The target is a type II toxin-antitoxin system VapC family toxin from Spirosoma.

Target sequence: MDYILDTQVFIWHAIGDSRLSRRAKQLIESDAVCWISIASIWEMAIKYKLGNLVFAKPFDELIQEQITLYDYKIYPIELRHTFLLSRLEQHHKDPFDRLIIAQSIVDAIPVVSADSAFDLYPVNRIW

Starting minibinder sequence: DKKLREKLLSILENSKDVQEAFQRFFSMLFNGDFDFFEEEDGLSPYDLLEEFLEELIEYGKNEKF

This is the structural model for those sequences.
């Protein structure tokens, strides 16, 4: 079963934050196929450069380690995802999250997220 | 704003597909090639992505990709 993580879930798992639900942790550490949107990678890179995201080791080292250790797949942004964005209600104000929501809807992939605002969209949110 | 729009259109015109357009946009955002400042005329990375999405959607509707 394939799942896509929101950016915060990836971060919480990577740093061992207790705010990550037991269900999300078990899913990431299972044989499930977990995807990270390319939008999440760039969001984290930008936040890290700006000092709004801090890790105990260099960003690129952390990301490469996490992808390898948990066999994450990187989910690309395609034109069909962007076409859906033009039709989505802007219930969620974060455009990075709306890209993930569009990927989840278009490809019918459940999303792992603590954010109940995702429930305003036709997504299968796992938490 | 006209300067921002020209930069965004340049990204789109020089990209063969959506993936390249996003790669160019995010790379420019990461490298600080946009004027974003907290207290001046700058936009946050989130505001810039919002503007990029608006331009990208319009560009795709005109079948430029």
């Amino acid at each position: 079963m394939d799942y896509i993580l929101d950016t915060q879930v990836f971060i919480w798992h990577a740093i061992g934050d207790s705010r990550l639900s037991r269900r999300a942790k078990q899913l990431i550490e299972s044989d499930a196929v977990c995807w990270i949107s390319i939008a999440s990678i760039w969001e984290m890179a930008i936040k890290y450069k700006l000092g709004n995201l801090v890790f105990a080791k260099p960003f690129d080292e952390l990301i490469q380690e996490q992808i390898t250790l948990y066999d994450y797949k990187i989910y690309p942004i395609e034109l069909r995802h962007t076409f859906l964005l033009s039709r989505l209600e802007q219930h969620h104000k974060d455009p990075f999250d709306r890209l993930i929501i569009a990927q989840s809807i278009v490809d019918a992939i459940p999303v792992v997220s603590a954010d109940s605002a995702f429930d305003l969209y036709p997504v299968n949110r796992i938490w | 704003d006209k300067k921002l729009r020209e930069k965004l259109l340049s990204i789109l015109e020089n990209s063969k597909d959506v993936q390249e357009a996003f790669q160019r946009f995010f790379s420019m955002l990461f490298n600080g090639d946009f004027d974003f400042f907290e207290e001046e005329d700058g936009l946050s990375p989130y505001d810039l992505l919002e503007e990029f999405l608006e331009e990208l959607i319009e560009y795709g509707k005109n079948e430029k990709f």

Structures and outcomes here are all computed predictions, not assay measurements.

Could you say whether swapping binder Phe22 to Thr and Glu50 to Val is favourable for binding?

Result: No, it is predicted to be strongly unfavourable, and the starting design remains the running best. Phe22 lies against target Ile77, Thr82 and Leu99, while Glu50 forms a salt bridge with target Arg98. The variant cannot be placed reliably; losing the ring, the charge or both may be responsible.

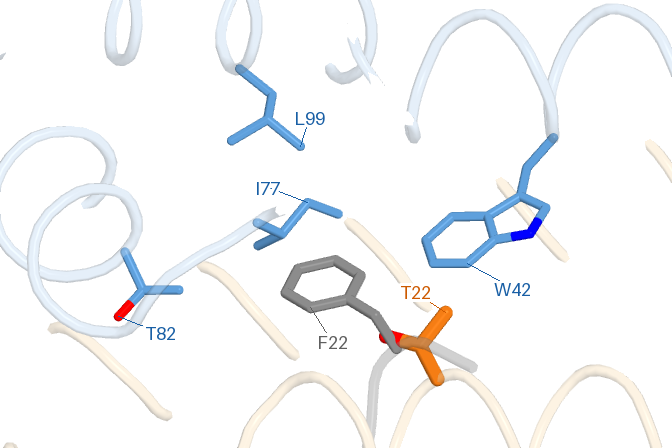
Phe22 to Thr, with the old side chain gray, the new one orange, and target Trp42, Ile77, Thr82 and Leu99 blue. The close-ups each come from a single predicted structure, whose polar contacts are dashed; only those that persist from model to model count as bonds in the text.

Does swapping binder Pro45 to Gly and Leu53 to Gln favour or disfavour binding?

Result: It strongly disfavours predicted binding, so neither swap stays. Pro45 rests on target Ile46, and Leu53 on target Leu85. The new binding arrangement is uncertain, but both swaps remove nonpolar surface that probably suits those partners.

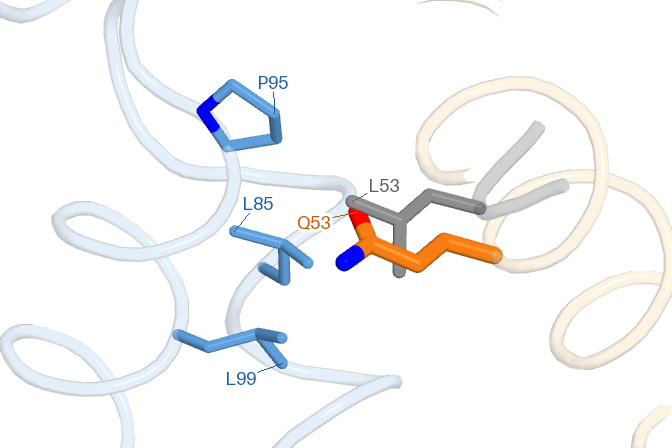
Leu53 to Gln beside target Leu85, Pro95 and Leu99.

Is binder Tyr46 to Met expected to enhance or reduce affinity?

Result: It is expected to reduce affinity and is dropped. Tyr46 hydrogen-bonds to target Glu43 and Lys47 and lies against Lys47, Asp94, Pro95 and Phe96. No dependable complex emerges with methionine, which lacks the ring and hydroxyl that seem to serve this site.

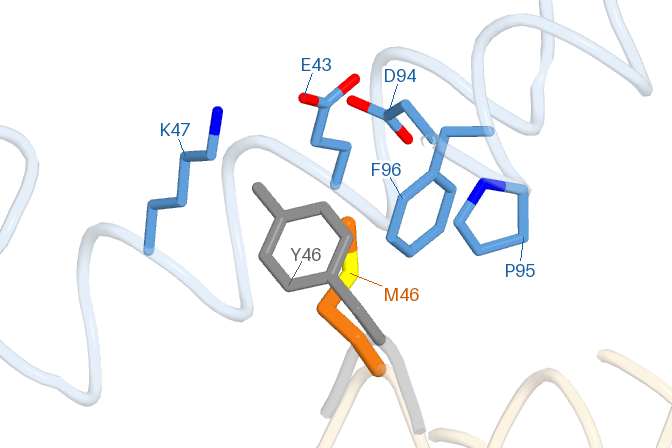
Tyr46 to Met among target Glu43, Lys47, Asp94, Pro95 and Phe96.

Is binding lower or higher after swapping binder Phe22 to Val and Leu53 to Arg?

Result: Predicted binding is far lower, and the running best stands. Although the variant's placement is unresolved, valine may underfill the space by target Ile77, Thr82 and Leu99, and arginine would bring charge beside nonpolar target Leu85.

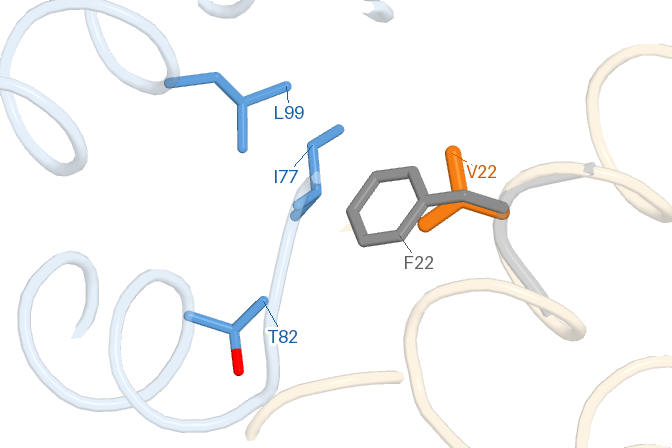
Phe22 to Val, overlaid on the earlier design's pose, with target Ile77, Thr82 and Leu99.

Does swapping binder Phe30 to Tyr and Glu50 to Asp make a weaker binder?

Result: Not weaker; it is predicted to be stronger and becomes the running best. Tyr30 retains the contacts with target Trp42, Ala45, Ile46 and Lys49, including a backbone hydrogen bond to Lys49. The shorter Asp50 keeps the salt bridge to target Arg98 and adds contact with Pro95. That may help, but this step cannot separate the swaps.

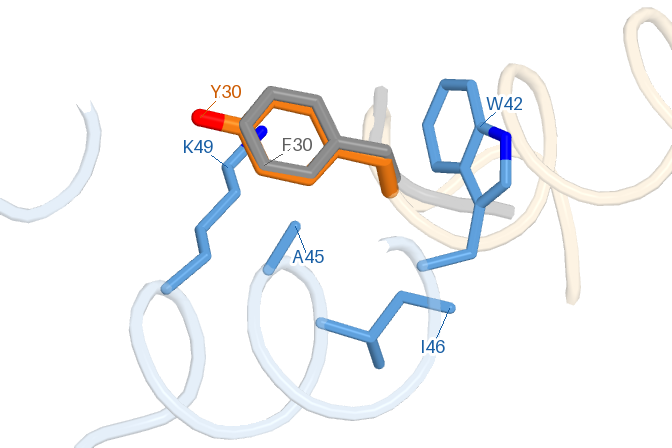
Phe30 to Tyr beside target Trp42, Ala45, Ile46 and Lys49.

Is swapping binder Tyr30 to Trp and Ile57 to Ser a favourable change?

Result: No, the prediction is unfavourable, and both are discarded. Trp30 keeps target Ala45 and Lys49 but loses Trp42 and Ile46, suggesting that the larger ring fits less well. Ile57 sits against target Leu85 and Ser86, whereas the small, polar serine only grazes Ser86.

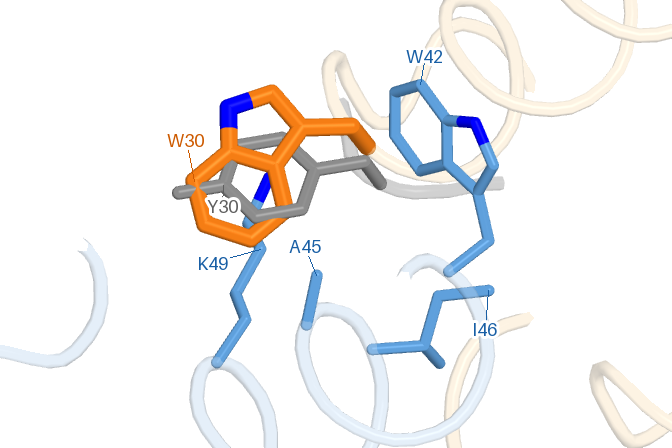
Tyr30 to Trp beside target Trp42, Ala45, Ile46 and Lys49.

Does binder Gly60 to Ala favour or disfavour binding?

Result: It favours predicted binding and joins the running best. Glycine hardly reaches target Phe83, while alanine settles against it. The added methyl group probably helps by covering nonpolar surface, and may also steady the binder's fourth helix.

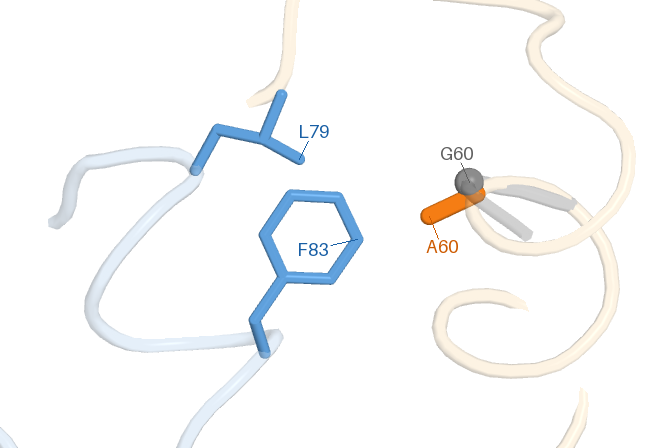
Gly60 to Ala near target Leu79 and Phe83.

Is swapping binder Phe26 to Leu and Leu49 to Gln expected to enhance or reduce affinity?

Result: A large reduction is expected, so neither stays. Phe26 contacts target Trp42 and Phe96, and Leu49 contacts target Pro95 and Phe96. The variant has no trustworthy placement, but removing a ring and adding a polar amide plausibly disrupts this hydrophobic cluster.

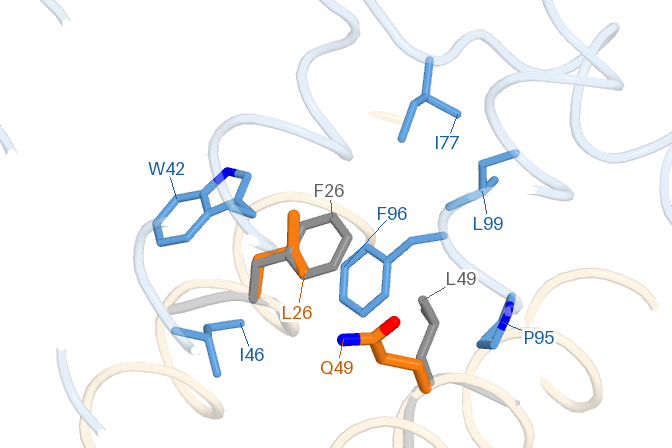
Phe26 to Leu and Leu49 to Gln, overlaid on the earlier design's pose, near target Trp42, Pro95 and Phe96.

Is binding lower or higher after swapping binder Phe36 to Tyr and Glu38 to Met?

Result: Predicted binding is higher, and both swaps, in the third helix, carry forward. Neither original residue touches the target consistently, nor does Tyr36, and Met38 only brushes target Leu50. The contacts do not explain the gain.

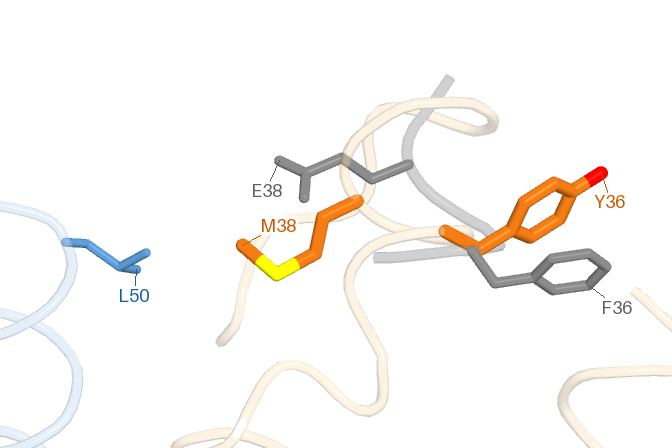
Phe36 to Tyr and Glu38 to Met, with target Leu50.

Might swapping binder Ser10 to Asp and Phe26 to Ala weaken binding?

Result: Yes, modelled binding is weaker, and both are dropped. Position 10 stays off the interface. Ala26 keeps target Trp42 but loses Phe96, a plausible cost. Elsewhere, binder Gln19 gains target Pro76 and binder Phe22 gains target Ile38 and Ala39, while binder Pro45 and Leu53 lose target Leu50 and Leu85, respectively.

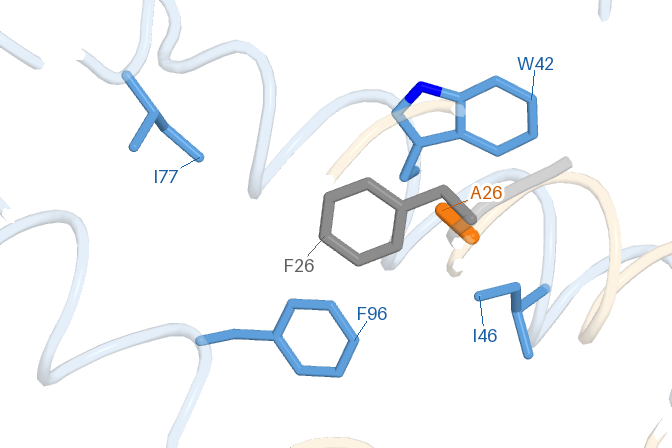
Phe26 to Ala among target Trp42, Ile46, Ile77 and Phe96.

Would you call swapping binder Gln23 to Glu and Lys64 to Gly favourable?

Result: It is predicted to be neutral, leaving the running best unchanged. Neither original residue has a lasting target contact. Glu23 merely skims target Trp42, and Gly64, in a loop, gains no partner.

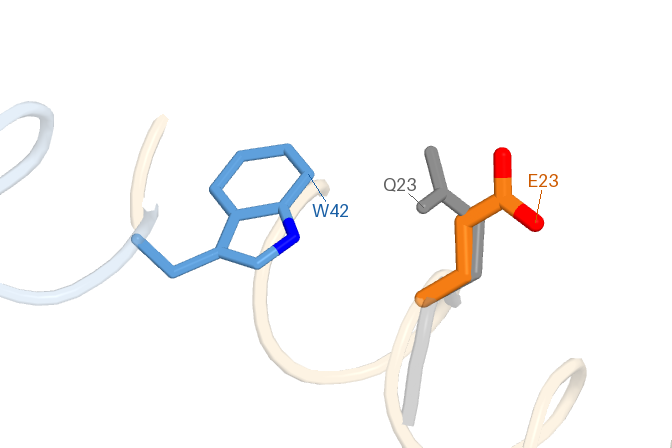
Gln23 to Glu near target Trp42.

Does swapping binder Gln23 to Glu and Phe26 to Ala favour or disfavour binding?

Result: It disfavours predicted binding and is not kept. Glu23 now meets target Ile38 and hydrogen-bonds to Trp42, but Ala26 again loses target Phe96, with similar shifts elsewhere. Two setbacks sharing Ala26 suggest that the missing ring matters.

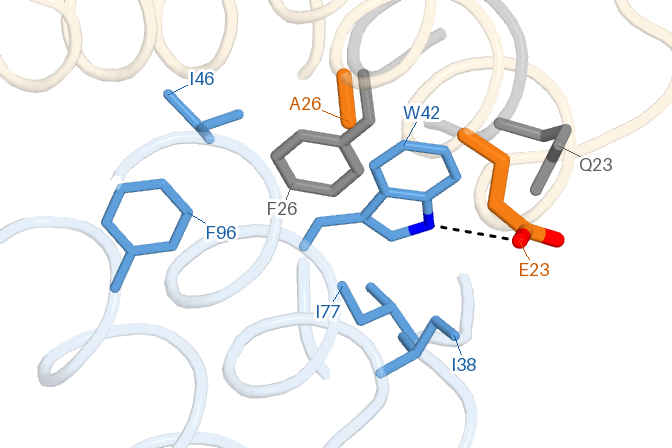
Gln23 to Glu and Phe26 to Ala near target Ile38, Trp42 and Phe96.

Should swapping binder Gly32 to Ile and Lys61 to Phe enhance or reduce affinity?

Result: It is expected to reduce affinity, so both are dropped. Position 32 grazes target Lys49 either way. Phe61 turns glancing contacts with target Phe83 and Ser86 into fuller ones, and binder Phe34 gains target Leu50. These gains leave the decline unexplained; perhaps the loop needs glycine's flexibility.

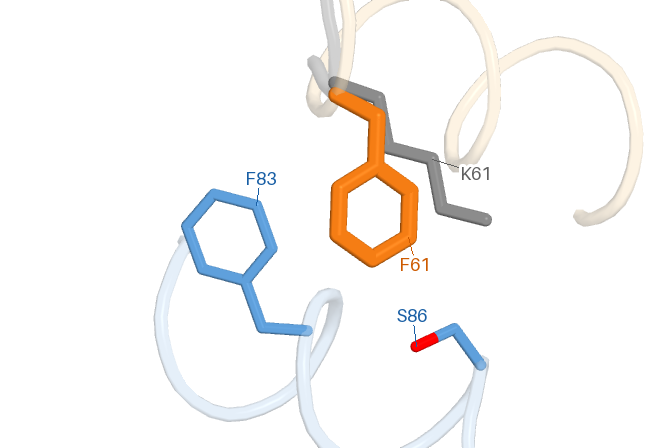
Lys61 to Phe beside target Phe83 and Ser86.

Is binding lower or higher after swapping binder Lys2 to Glu and Asp33 to Glu?

Result: Neither; predicted binding is essentially the same, and the running best stands. These positions, in the first and third helices, make no sustained target contact before or after.

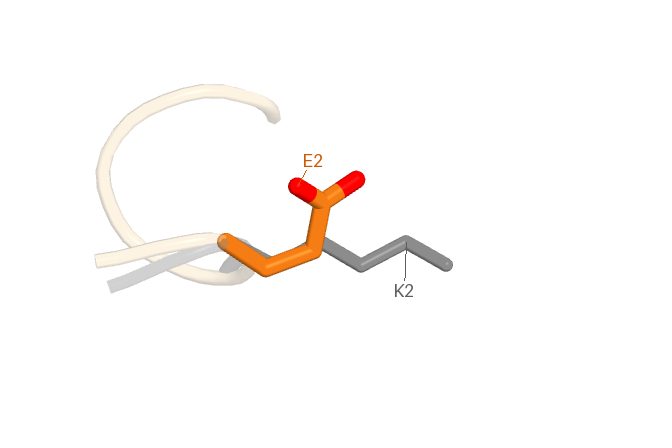
Lys2 to Glu, with no target residue close enough to draw.

Does swapping binder Lys2 to Glu and Gln23 to Glu make a weaker binder?

Result: Not weaker, just about equivalent in the prediction, and neither is kept. Position 2 remains off the interface, while Glu23 gains only a faint touch on target Trp42, apparently too little to matter.

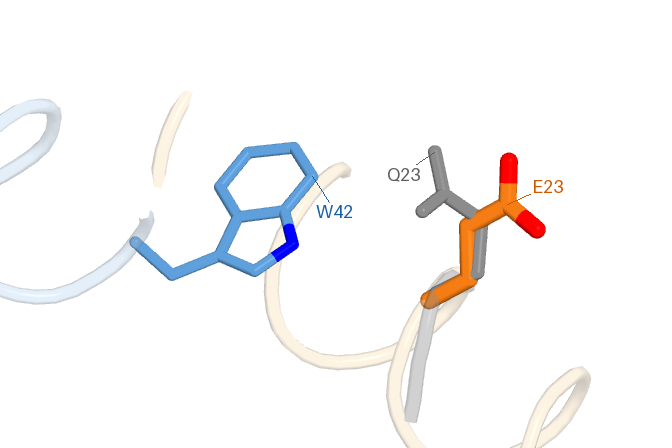
Gln23 to Glu beside target Trp42.

Could you say whether binder Lys3 to Glu is favourable?

Result: It is predicted to be neither favourable nor harmful, and is not adopted. Neither side chain engages the target steadily, which probably explains why reversing the charge is tolerated.

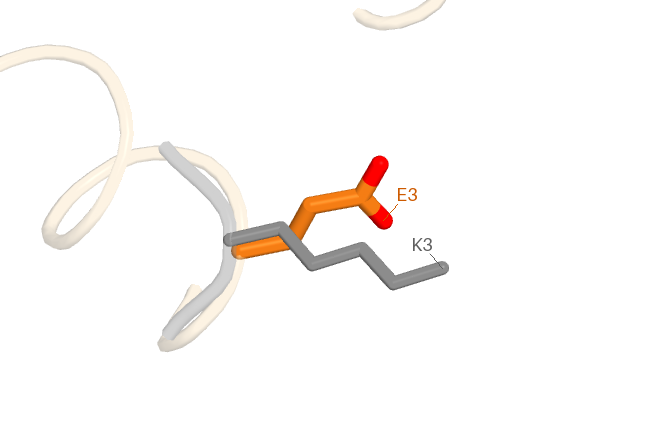
Lys3 to Glu, with no target residue within drawing distance.

Does binder Leu56 to Ile favour or disfavour binding?

Result: It is predicted to do neither, so leucine stays. Isoleucine loosens the contact with target Thr82, while binder Leu53 gains target Pro95 and Leu99. These changes may offset each other.

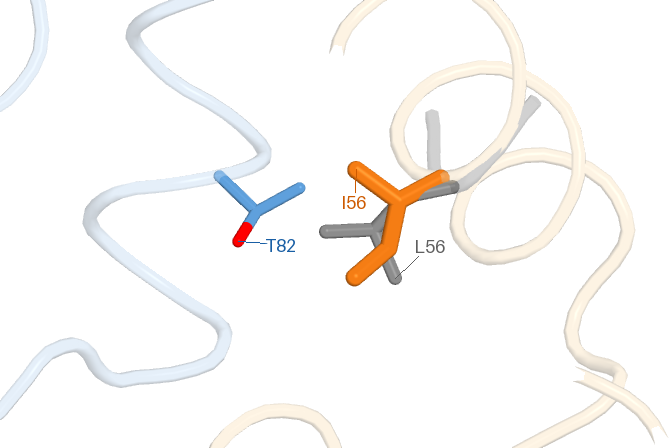
Leu56 to Ile beside target Thr82.

Is swapping binder Tyr30 to Met and Lys61 to Glu expected to enhance or reduce affinity?

Result: A reduction is expected, and both are discarded. Met30 retains tyrosine's partners, while Glu61 meets target Phe83 more fully and hydrogen-bonds to Ser86. Binder Phe26 gains target Ile46, but binder Leu53 loses target Leu85. That loss or the missing ring may matter, though the contacts give no clear explanation.

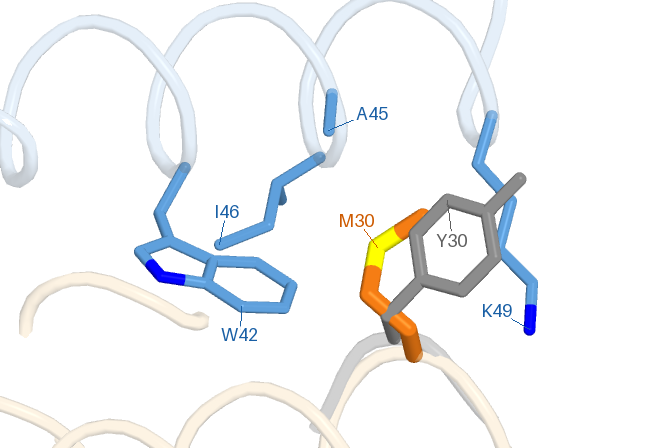
Tyr30 to Met beside target Trp42, Ala45, Ile46 and Lys49.

Is binding lower or higher after swapping binder Phe22 to Val and Pro45 to Phe?

Result: Predicted binding is far lower, and neither stays. Val22 keeps target Ile77 but loses Leu99. Phe45 adds target Lys47 and Phe96 to proline's partners, Ile46 and Leu50. Binder Leu53 trades target Leu85 for Leu99, and binder Ala60 loses target Phe83, suggesting that redistributing bulk unsettles the fourth helix.

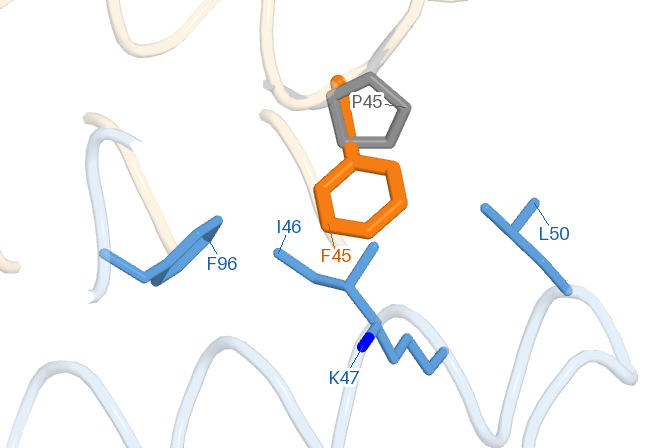
Pro45 to Phe among target Ile46, Lys47, Leu50 and Phe96.

The overall best carries Phe30 to Tyr, Phe36 to Tyr, Glu38 to Met, Glu50 to Asp and Gly60 to Ala. It is predicted to bind far better than the start, with a confidently modelled interface.

Final sequence: DKKLREKLLSILENSKDVQEAFQRFFSMLYNGDFDYFMEEDGLSPYDLLDEFLEELIEYAKNEKF

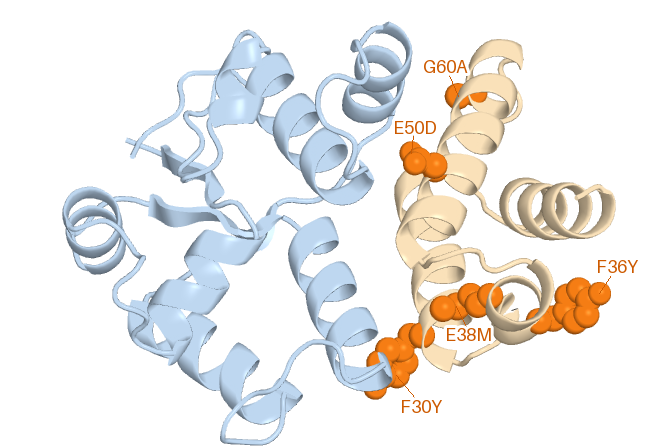
The final complex, with the target pale blue, the binder pale orange and side chains that differ from the start as orange spheres.

Against this target, the predictions favour a largely hydrophobic face on the binder's second and fourth helices. On the second, they favour aromatic rings: Phe22 against target Ile77 and Leu99, Phe26 against target Trp42 and Phe96, and Tyr30 against target Trp42, Ala45, Ile46 and Lys49. On the fourth, they favour nonpolar side chains at 45, 49, 53, 56 and 57, and alanine at 60 facing target Phe83. Binder Tyr46 adds a hydrogen bond to target Glu43, and Asp50 a salt bridge to target Arg98. Only the preferences for Tyr46 and Ala60 rest on isolated swaps.

The predictions argue against shrinking the binder's rings, placing tryptophan at 30, or putting polar side chains at 49, 53 or 57, though most of that evidence comes from paired swaps. Charge reversals near the binder's N terminus change little, and extra contacts alone do not ensure better predicted binding.